The target was a nucleotidyltransferase from Chloroflexota.

Target sequence, possibly a single domain: MSQMNYSELLKHRDDLKRIAAKYKIREIYVIGSVARDQTSSSSDIDFLIELAEGASALGVGGFSYEAEKLLGISVDVIPSFALPGISDGQFKANIEDDAIAL

Starting nanobody, numbered sequentially along its chain: QVQLQESGGGLVQAGGSLRLSCAASGYSVSDLDMGWYRQAPGKEREFVAAIFIGGSTLYADSVKGRFTISRDNAKNTVYLQMNSLKPEDTAVYYCAALDPADYDTEYWGQGTQVTVSS

Here is the predicted structure of the unmutated complex.
């Protein structure tokens, strides 16, 4: 069973950027276990995204759906505007330290 | 074409509750990303809450823990349960929908007024 590590994820970078552009997402960051190179075969892929000016917050759902279809693995997508509401302080700190721009 | 109609707005005292409804026609709510925005007089429209096709939800920080978005596929309706209302929640609330197959078009309802008195 293949793992989705950072090297495997990079094979999809252009497609992920095309999907992001569709929803007016300016930046995609990999966070969490993939960013730390600590993936297992059951790990979700965590993305942090920055919406461009004028983008709909509803586009987060479209990106998430299409990214899951593309990658064949569950994804979790956090828009940067949602970071202040995250209660897990260690998770928030790790995002700032670990995020890798695609 | 998606058509959206909000209801459930009104006048309520601070600390009270209201439930907004957004009835959709033209599409199944299970096939749309849907959400709520609000606009207070003289301010820009701001995001409130969303429920996505897969069932996950997203909330603006200012409403998290107080507002809950949900979906009833049988009634083709999305709800916003608003608890612990504050005067700063006073706004016209708009339902919005986005079809991922047509990402350039975002559909909007006409709005429903929510007024929270102190």
């Amino acid at each position: 069973m293949s793992q989705m590590n950072y090297s495997e994820l990079l094979k999809h970078r252009d497609d992920l950027k095309r999907i992001a552009a569709k929803y007016k997402i300016r930046e995609i960051y990999v966070i969490g276990s993939v960013a730390r190179d600590q993936t297992s075969s059951s790990s979700d892929i965590d993305f942090l995204i920055e919406l461009a000016e004028g983008a709909s917050a509803l586009g987060v759902g479209g990106f998430s759906y299409e990214a899951e279809k593309l990658l064949g693995i569950s994804v979790d997508v956090i828009p940067s505007f949602a970071l202040p509401g995250i209660s897990d302080g260690q998770f928030k700190a790790n995002i700032e330290d670990d995020a890798i721009a695609l | 074409q998606v058509q959206l109609q909000e209801s459930g707005g009104g006048l309520v005292q601070a600390g009270g509750s209201l439930r907004l409804s957004c009835a959709a026609s033209g599409y199944s709510v299970s096939d749309l990303d849907m959400g709520w925005y609000r606009q207070a007089p003289g301010k820009e429209r701001e995001f409130v809450a969303a429920i996505f096709i897969g069932g996950s939800t997203l909330y603006a920080d200012s409403v998290k823990g107080r507002f809950t978005i949900s979906r009833d596929n049988a009634k083709n309706t999305v709800y916003l349960q608003m608890n612990s209302l504050k005067p700063e929640d006073t706004a016209v609330y708009y339902c919005a929908a986005l079809d991922p197959a047509d990402y350039d078009t975002e559909y909007w309802g006409q709005g429903t007024q929510v007024t929270v008195s102190s």

All structures and outcomes here came from computer modelling and, though plausible, have not been checked by experiment.

## Candidate 1

E106Y sharply underperformed the starting design in silico. The binder's E106, in CDR3, had hydrogen-bonded to the target's S56, and with tyrosine there the nanobody could not be placed reliably. A carboxylate is a good acceptor for a serine hydroxyl, and the bulky ring probably could not offer the same geometry.

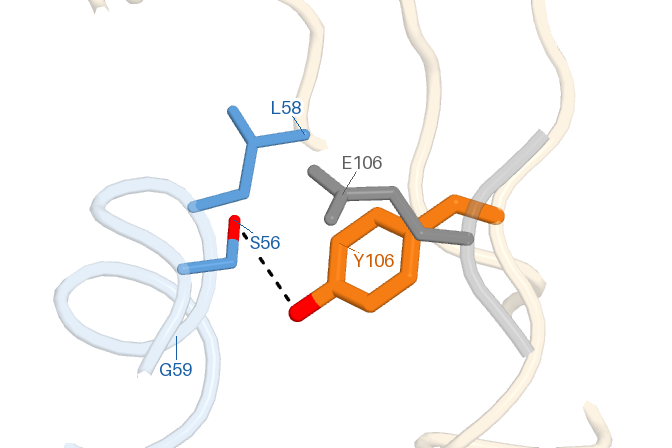
E106Y beside target S56, L58 and G59, with the old side chain gray, the new one orange and target residues blue. In every panel, a dashed line is a polar contact in that particular model; the text follows the consensus of the predictions, so the two can differ.

## Candidate 2

D33T+L98F+Y103I was predicted to weaken binding greatly. In CDR1, D33 had rested against the target's G61 and hydrogen-bonded to the backbone of G62. In CDR3, L98 had lain against target L58, and Y103 against target K22 and Y23. All these sites changed shape at once and no dependable complex emerged, so the loss could not be assigned to one edit.

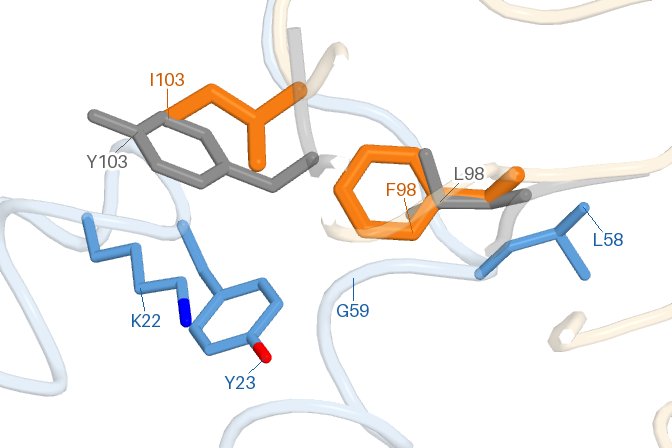
Y103I and L98F with target K22, Y23, L58 and G59.

## Candidate 3

With F52L, predicted affinity fell steeply. This CDR2 phenylalanine had covered the target's L58, V60 and G61. Glycine leaves the helix backbone exposed, offering a surface that suits a flat ring. Leucine is also hydrophobic but is smaller and branched, and it presumably covered that patch too poorly to give a well-defined binding mode.

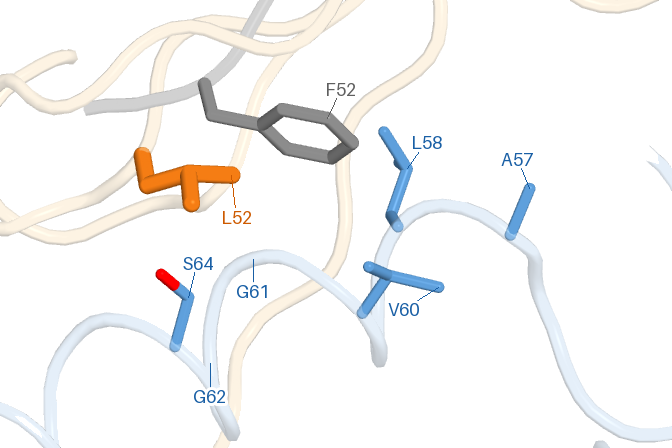
F52L against target A57, L58, V60, G61, G62 and S64.

## Candidate 4

A50T ranked far lower than the starting design. The CDR2 alanine had only grazed the target's L58, yet threonine left the docking uncertain. So light a contact did not explain the size of the drop, though a branched, polar side chain may have fitted badly beside that leucine.

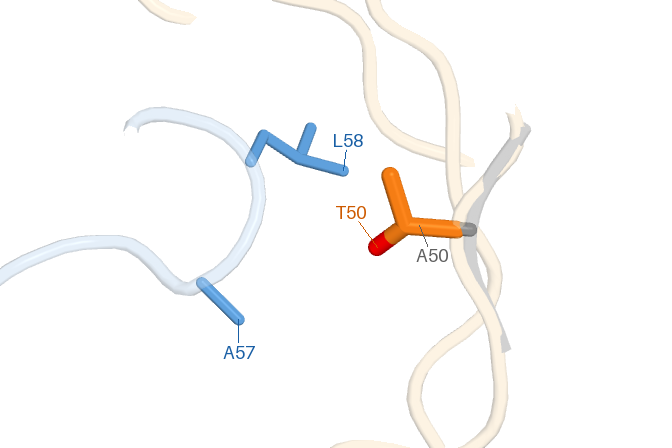
A50T laid onto the earlier design's pose, near target A57 and L58.

## Candidate 5

D33G+Y103F+E106W was expected to reduce affinity severely, and it produced no trustworthy complex. Glycine removed the side chain that had met the target's G61 and G62, while phenylalanine kept the ring that had faced target K22 and Y23. Tryptophan replaced the partner of target S56, echoing candidate 1, although its own share of the loss was not isolated.

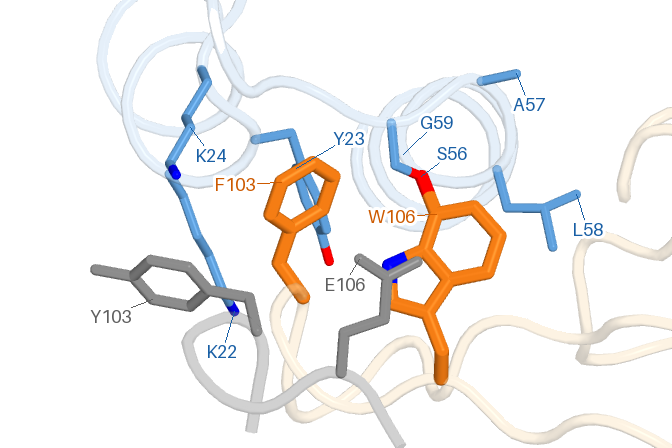
Y103F and E106W among target K22, Y23, K24, S56, A57, L58 and G59.

## Candidate 6

Y103N left predicted affinity essentially unchanged, and the starting design remained the running best. Asparagine still touched the target's K22 but no longer reached Y23. That so much smaller a residue served equally well suggested that the aromatic ring contributed little net benefit at this CDR3 position.

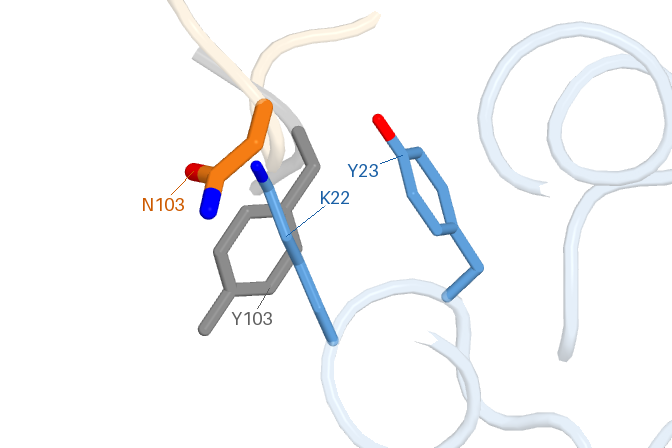
Y103N next to target K22 and Y23.

## Candidate 7

L58W+A97F+E106L underperformed by a wide margin in silico. The binder's own L58, in CDR2, had nestled against the target's P79 and F81, while A97 in CDR3 had just brushed the target's L58. Both gained large rings, and position 106 lost its ability to hydrogen-bond to target S56. Crowding or the missing bond could have been responsible, but without a credible complex they could not be separated.

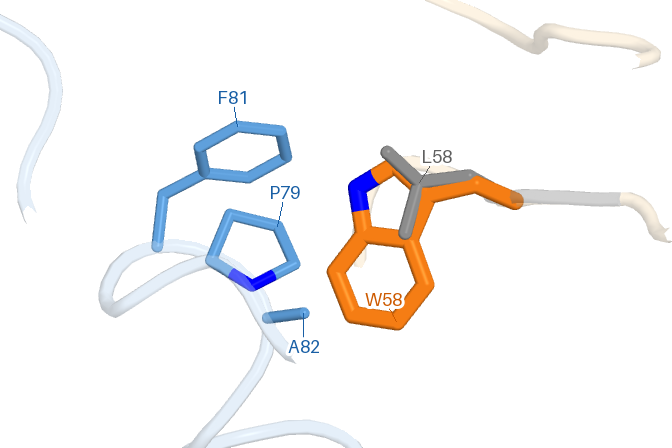
L58W laid onto the earlier design's pose, by target P79, F81 and A82.

## Candidate 8

L58F alone was predicted to weaken binding. The binder's leucine had fitted against the target's P79 and F81, and with phenylalanine the orientation of the nanobody became uncertain. A proline and an aromatic ring might seem inviting partners for another ring, but this patch apparently preferred the smaller, more adaptable aliphatic side chain.

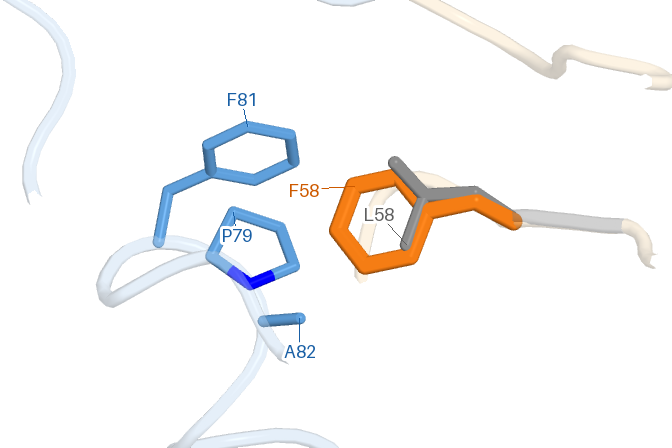
L58F laid onto the earlier design's pose, facing target P79, F81 and A82.

## Candidate 9

Y103P outperformed the starting design in silico and became the running best. Proline kept contact with both K22 and Y23 of the target, although a hydrogen bond from the binder's framework D61 to the backbone of target G85 disappeared. The contacts did not explain the gain. Proline may have stiffened CDR3 in a useful shape while offering a compact nonpolar surface to the tyrosine ring and lysine stem.

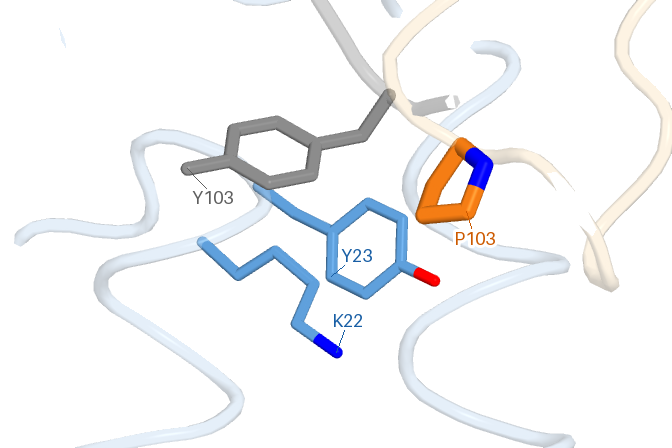
Y103P alongside target K22 and Y23.

## Candidate 10

With S28T+D33N+G54N, predicted affinity increased greatly, and all three edits were carried forward. Position 28 in CDR1 made no lasting contact before or after. N33 stayed against the target's G61, as aspartate had, but without the negative charge. In CDR2, where G54 had made no persistent contact, N54 hydrogen-bonded to target E68, whose carboxylate suits an amide donor.

Elsewhere, the binder's I53 settled against target Y65, and E106 against target L58. The new bond and the extra packing plausibly helped, but no edit was tested alone.

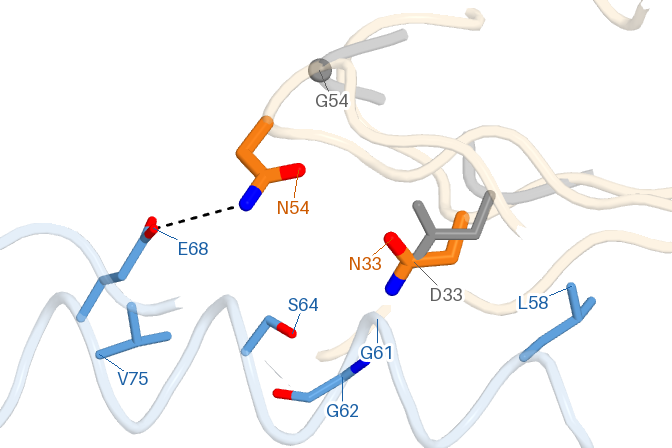
D33N and G54N with target L58, G61, G62, S64, E68 and V75.

## Candidate 11

D31G+L98G+P100I ranked about level with the running best and was not kept. Position 31 in CDR1 had no stable contact in either form. In CDR3, I100 lay against the target's Y65 as proline had, while G98 retained only a glancing contact with target L58. The binder's E106 also lost its packing on that leucine, and framework Y37 lost a hydrogen bond to the backbone of target A57. Either these contacts mattered little or another edit compensated.

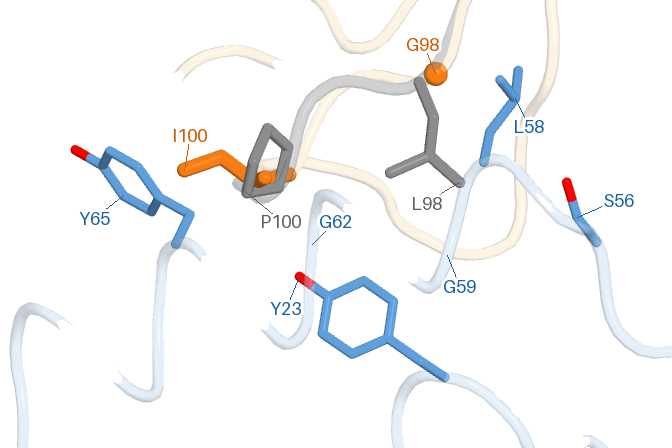
P100I and L98G among target Y23, S56, L58, G59, G62 and Y65.

## Candidate 12

L98Q+D99T+P100V was expected to enhance affinity, and it became the running best. Glutamine maintained the packing against the target's L58, presumably through its methylene groups, although the binder's E106 again lost touch with that residue. V100 reached target E66 as well as Y65, while position 99 formed no regular contact before or after.

The wider reach of valine may have helped, as may removing an aspartate from a loop close to the acidic E66 of the target. Credit belonged to the three edits together.

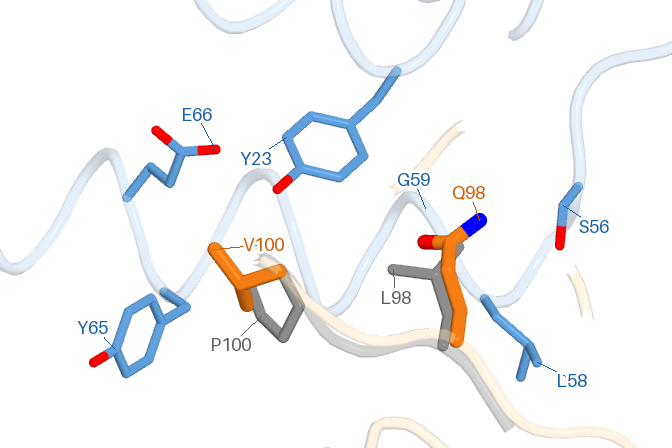
L98Q and P100V with target Y23, S56, L58, G59, Y65 and E66.

## Candidate 13

For N54Q+L58K+E106R, predicted affinity dropped drastically and no convincing complex formed. In the running best, N54 now only skimmed the target's S64, E68 and V75, so its earlier hydrogen bond appeared not to be a fixture. Lysine brought a charge to the nonpolar patch of target P79 and F81, and arginine replaced the acceptor for target S56 with a long, positive donor. Either seemed a likelier cause than lengthening the amide at 54, though none was isolated.

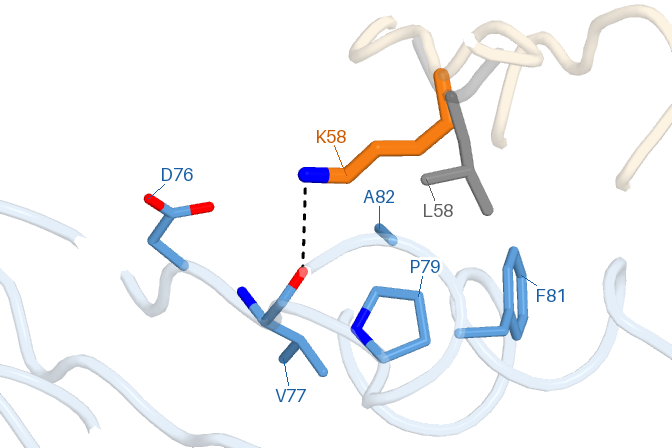
L58K near target D76, V77, P79, F81 and A82.

## Candidate 14

G35K+L58F+P103W ranked far below the running best, with no reliable placement on the target. G35 in CDR1 had been in marginal contact with the target's L58, where there may have been little room for lysine. L58F had already been unfavorable alone, and tryptophan displaced the compact proline facing target K22 and Y23. All three edits added bulk, which may have prevented a close approach.

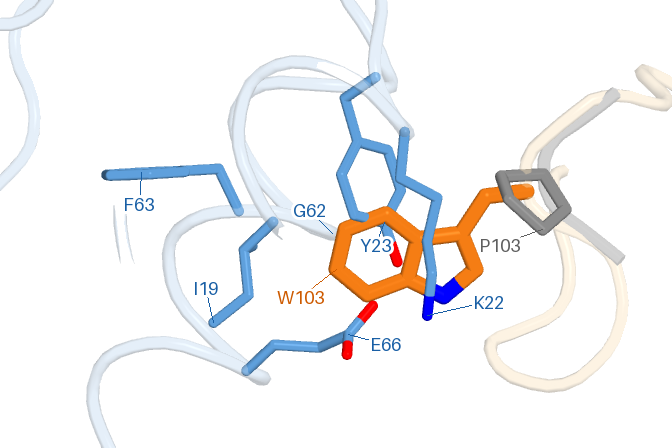
P103W laid onto the earlier design's pose, among target I19, K22, Y23, G62, F63 and E66.

## Candidate 15

A50M+P103S+E106D underperformed the running best in silico, even though the new residues all made contacts. M50 pressed against the target's L58, S103 kept the packing with target K22 and Y23 and added a hydrogen bond to the K22 backbone, and D106 still bonded to target S56.

However, the binder's F52 lost its contact with target L58. Methionine may have taken the space that the ring needed, and giving up proline may have loosened CDR3. The added contacts evidently did not make up for what was lost.

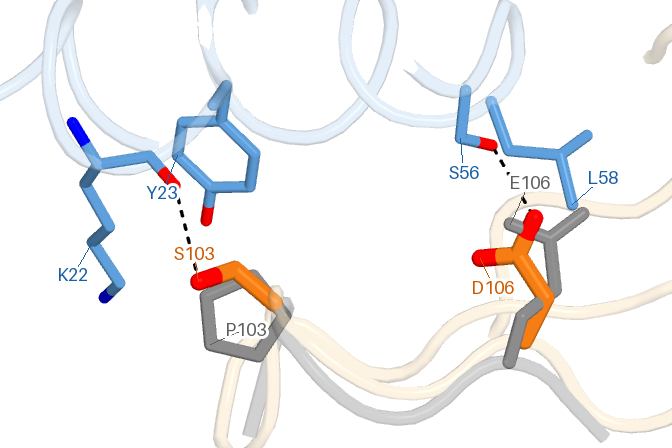
P103S and E106D beside target K22, Y23, S56 and L58.

## Candidate 16

N33P was predicted to weaken binding substantially. Proline kept the contact with the target's G61 and added one with target L58, but the binder's F52 again came away from that leucine. Proline also lacks a backbone NH and may have distorted this end of CDR1. As in candidate 15, a new contact with the target's leucine coincided with the loss of the aromatic one, hinting that the exchange was a poor one.

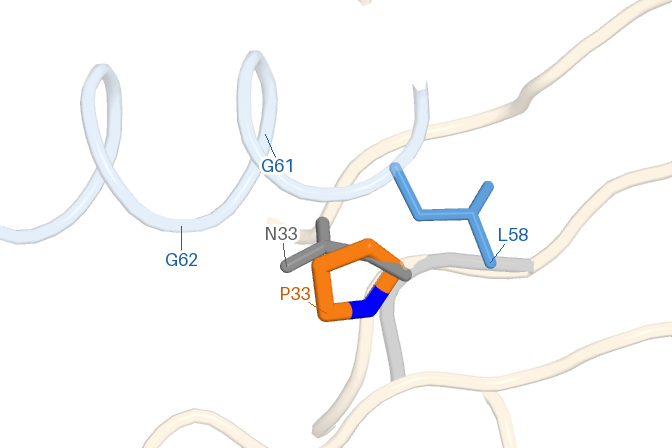
N33P against target L58, G61 and G62.

## Candidate 17

M34V made no appreciable difference to predicted affinity and was not adopted. Both side chains at this CDR1 position were only at the fringe of the target's L58, although the binder's E106 regained its packing there. Residue 34 usually points into the nanobody core, which may explain why a hydrophobic swap mattered so little.

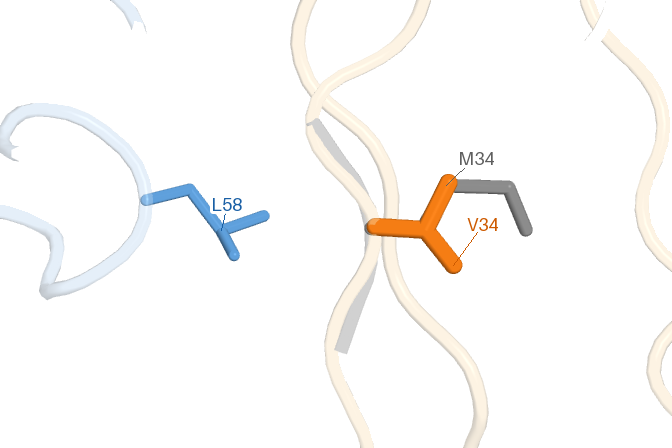
M34V near target L58.

## The resulting design

The best design overall was candidate 12, which carried S28T+D33N+G54N+L98Q+D99T+P100V+Y103P. It ranked far higher than the starting design, and its interface was predicted with confidence.

Final sequence: QVQLQESGGGLVQAGGSLRLSCAASGYTVSDLNMGWYRQAPGKEREFVAAIFINGSTLYADSVKGRFTISRDNAKNTVYLQMNSLKPEDTAVYYCAAQTVADPDTEYWGQGTQVTVSS

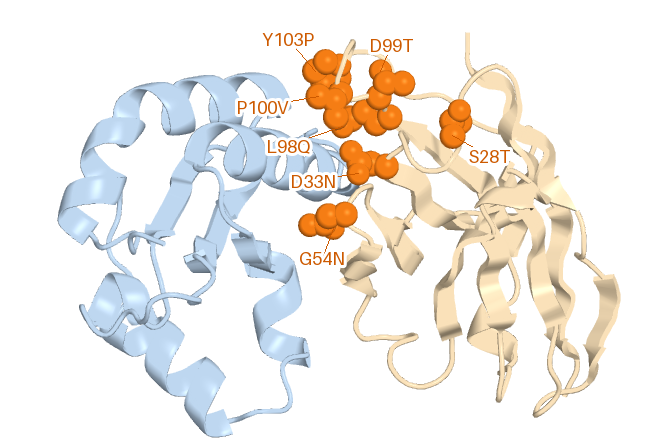
The whole final complex, with the target pale blue, the binder pale orange and side chains that differ from the start as orange spheres.

## What the target wanted

The predictions favored close, mostly nonpolar coverage of the target's stretch from A57 to G61. The binder's F52 lay across target L58, V60 and G61, where leucine was no substitute for the ring, and N33 and Q98 packed against G61 and L58 respectively. Framework F47 bridged target A57 and F81, and the binder's L58 supplied a medium-sized aliphatic side chain for target P79 and F81.

Around this center, the favored design offered compact hydrophobic residues: I53 and V100 for target Y65, and P103 for target K22 and Y23. Polar anchors completed the interface, with E106 hydrogen-bonded to target S56, D104 in a salt bridge with target K24, and framework K64 bonded to the backbone of target G85, which D61 also touched. Of these anchors only 106 was varied, and the results favored keeping its glutamate.

The predictions argued against aromatic rings at binder positions 58 and 106, proline at 33 and enlarging A50. Added bulk at 35 and 97 and positive charge at 58 and 106 also looked unfavorable, though these were only tried in combinations. Above all, they favored preserving the fit of F52 over gaining extra contacts beside it.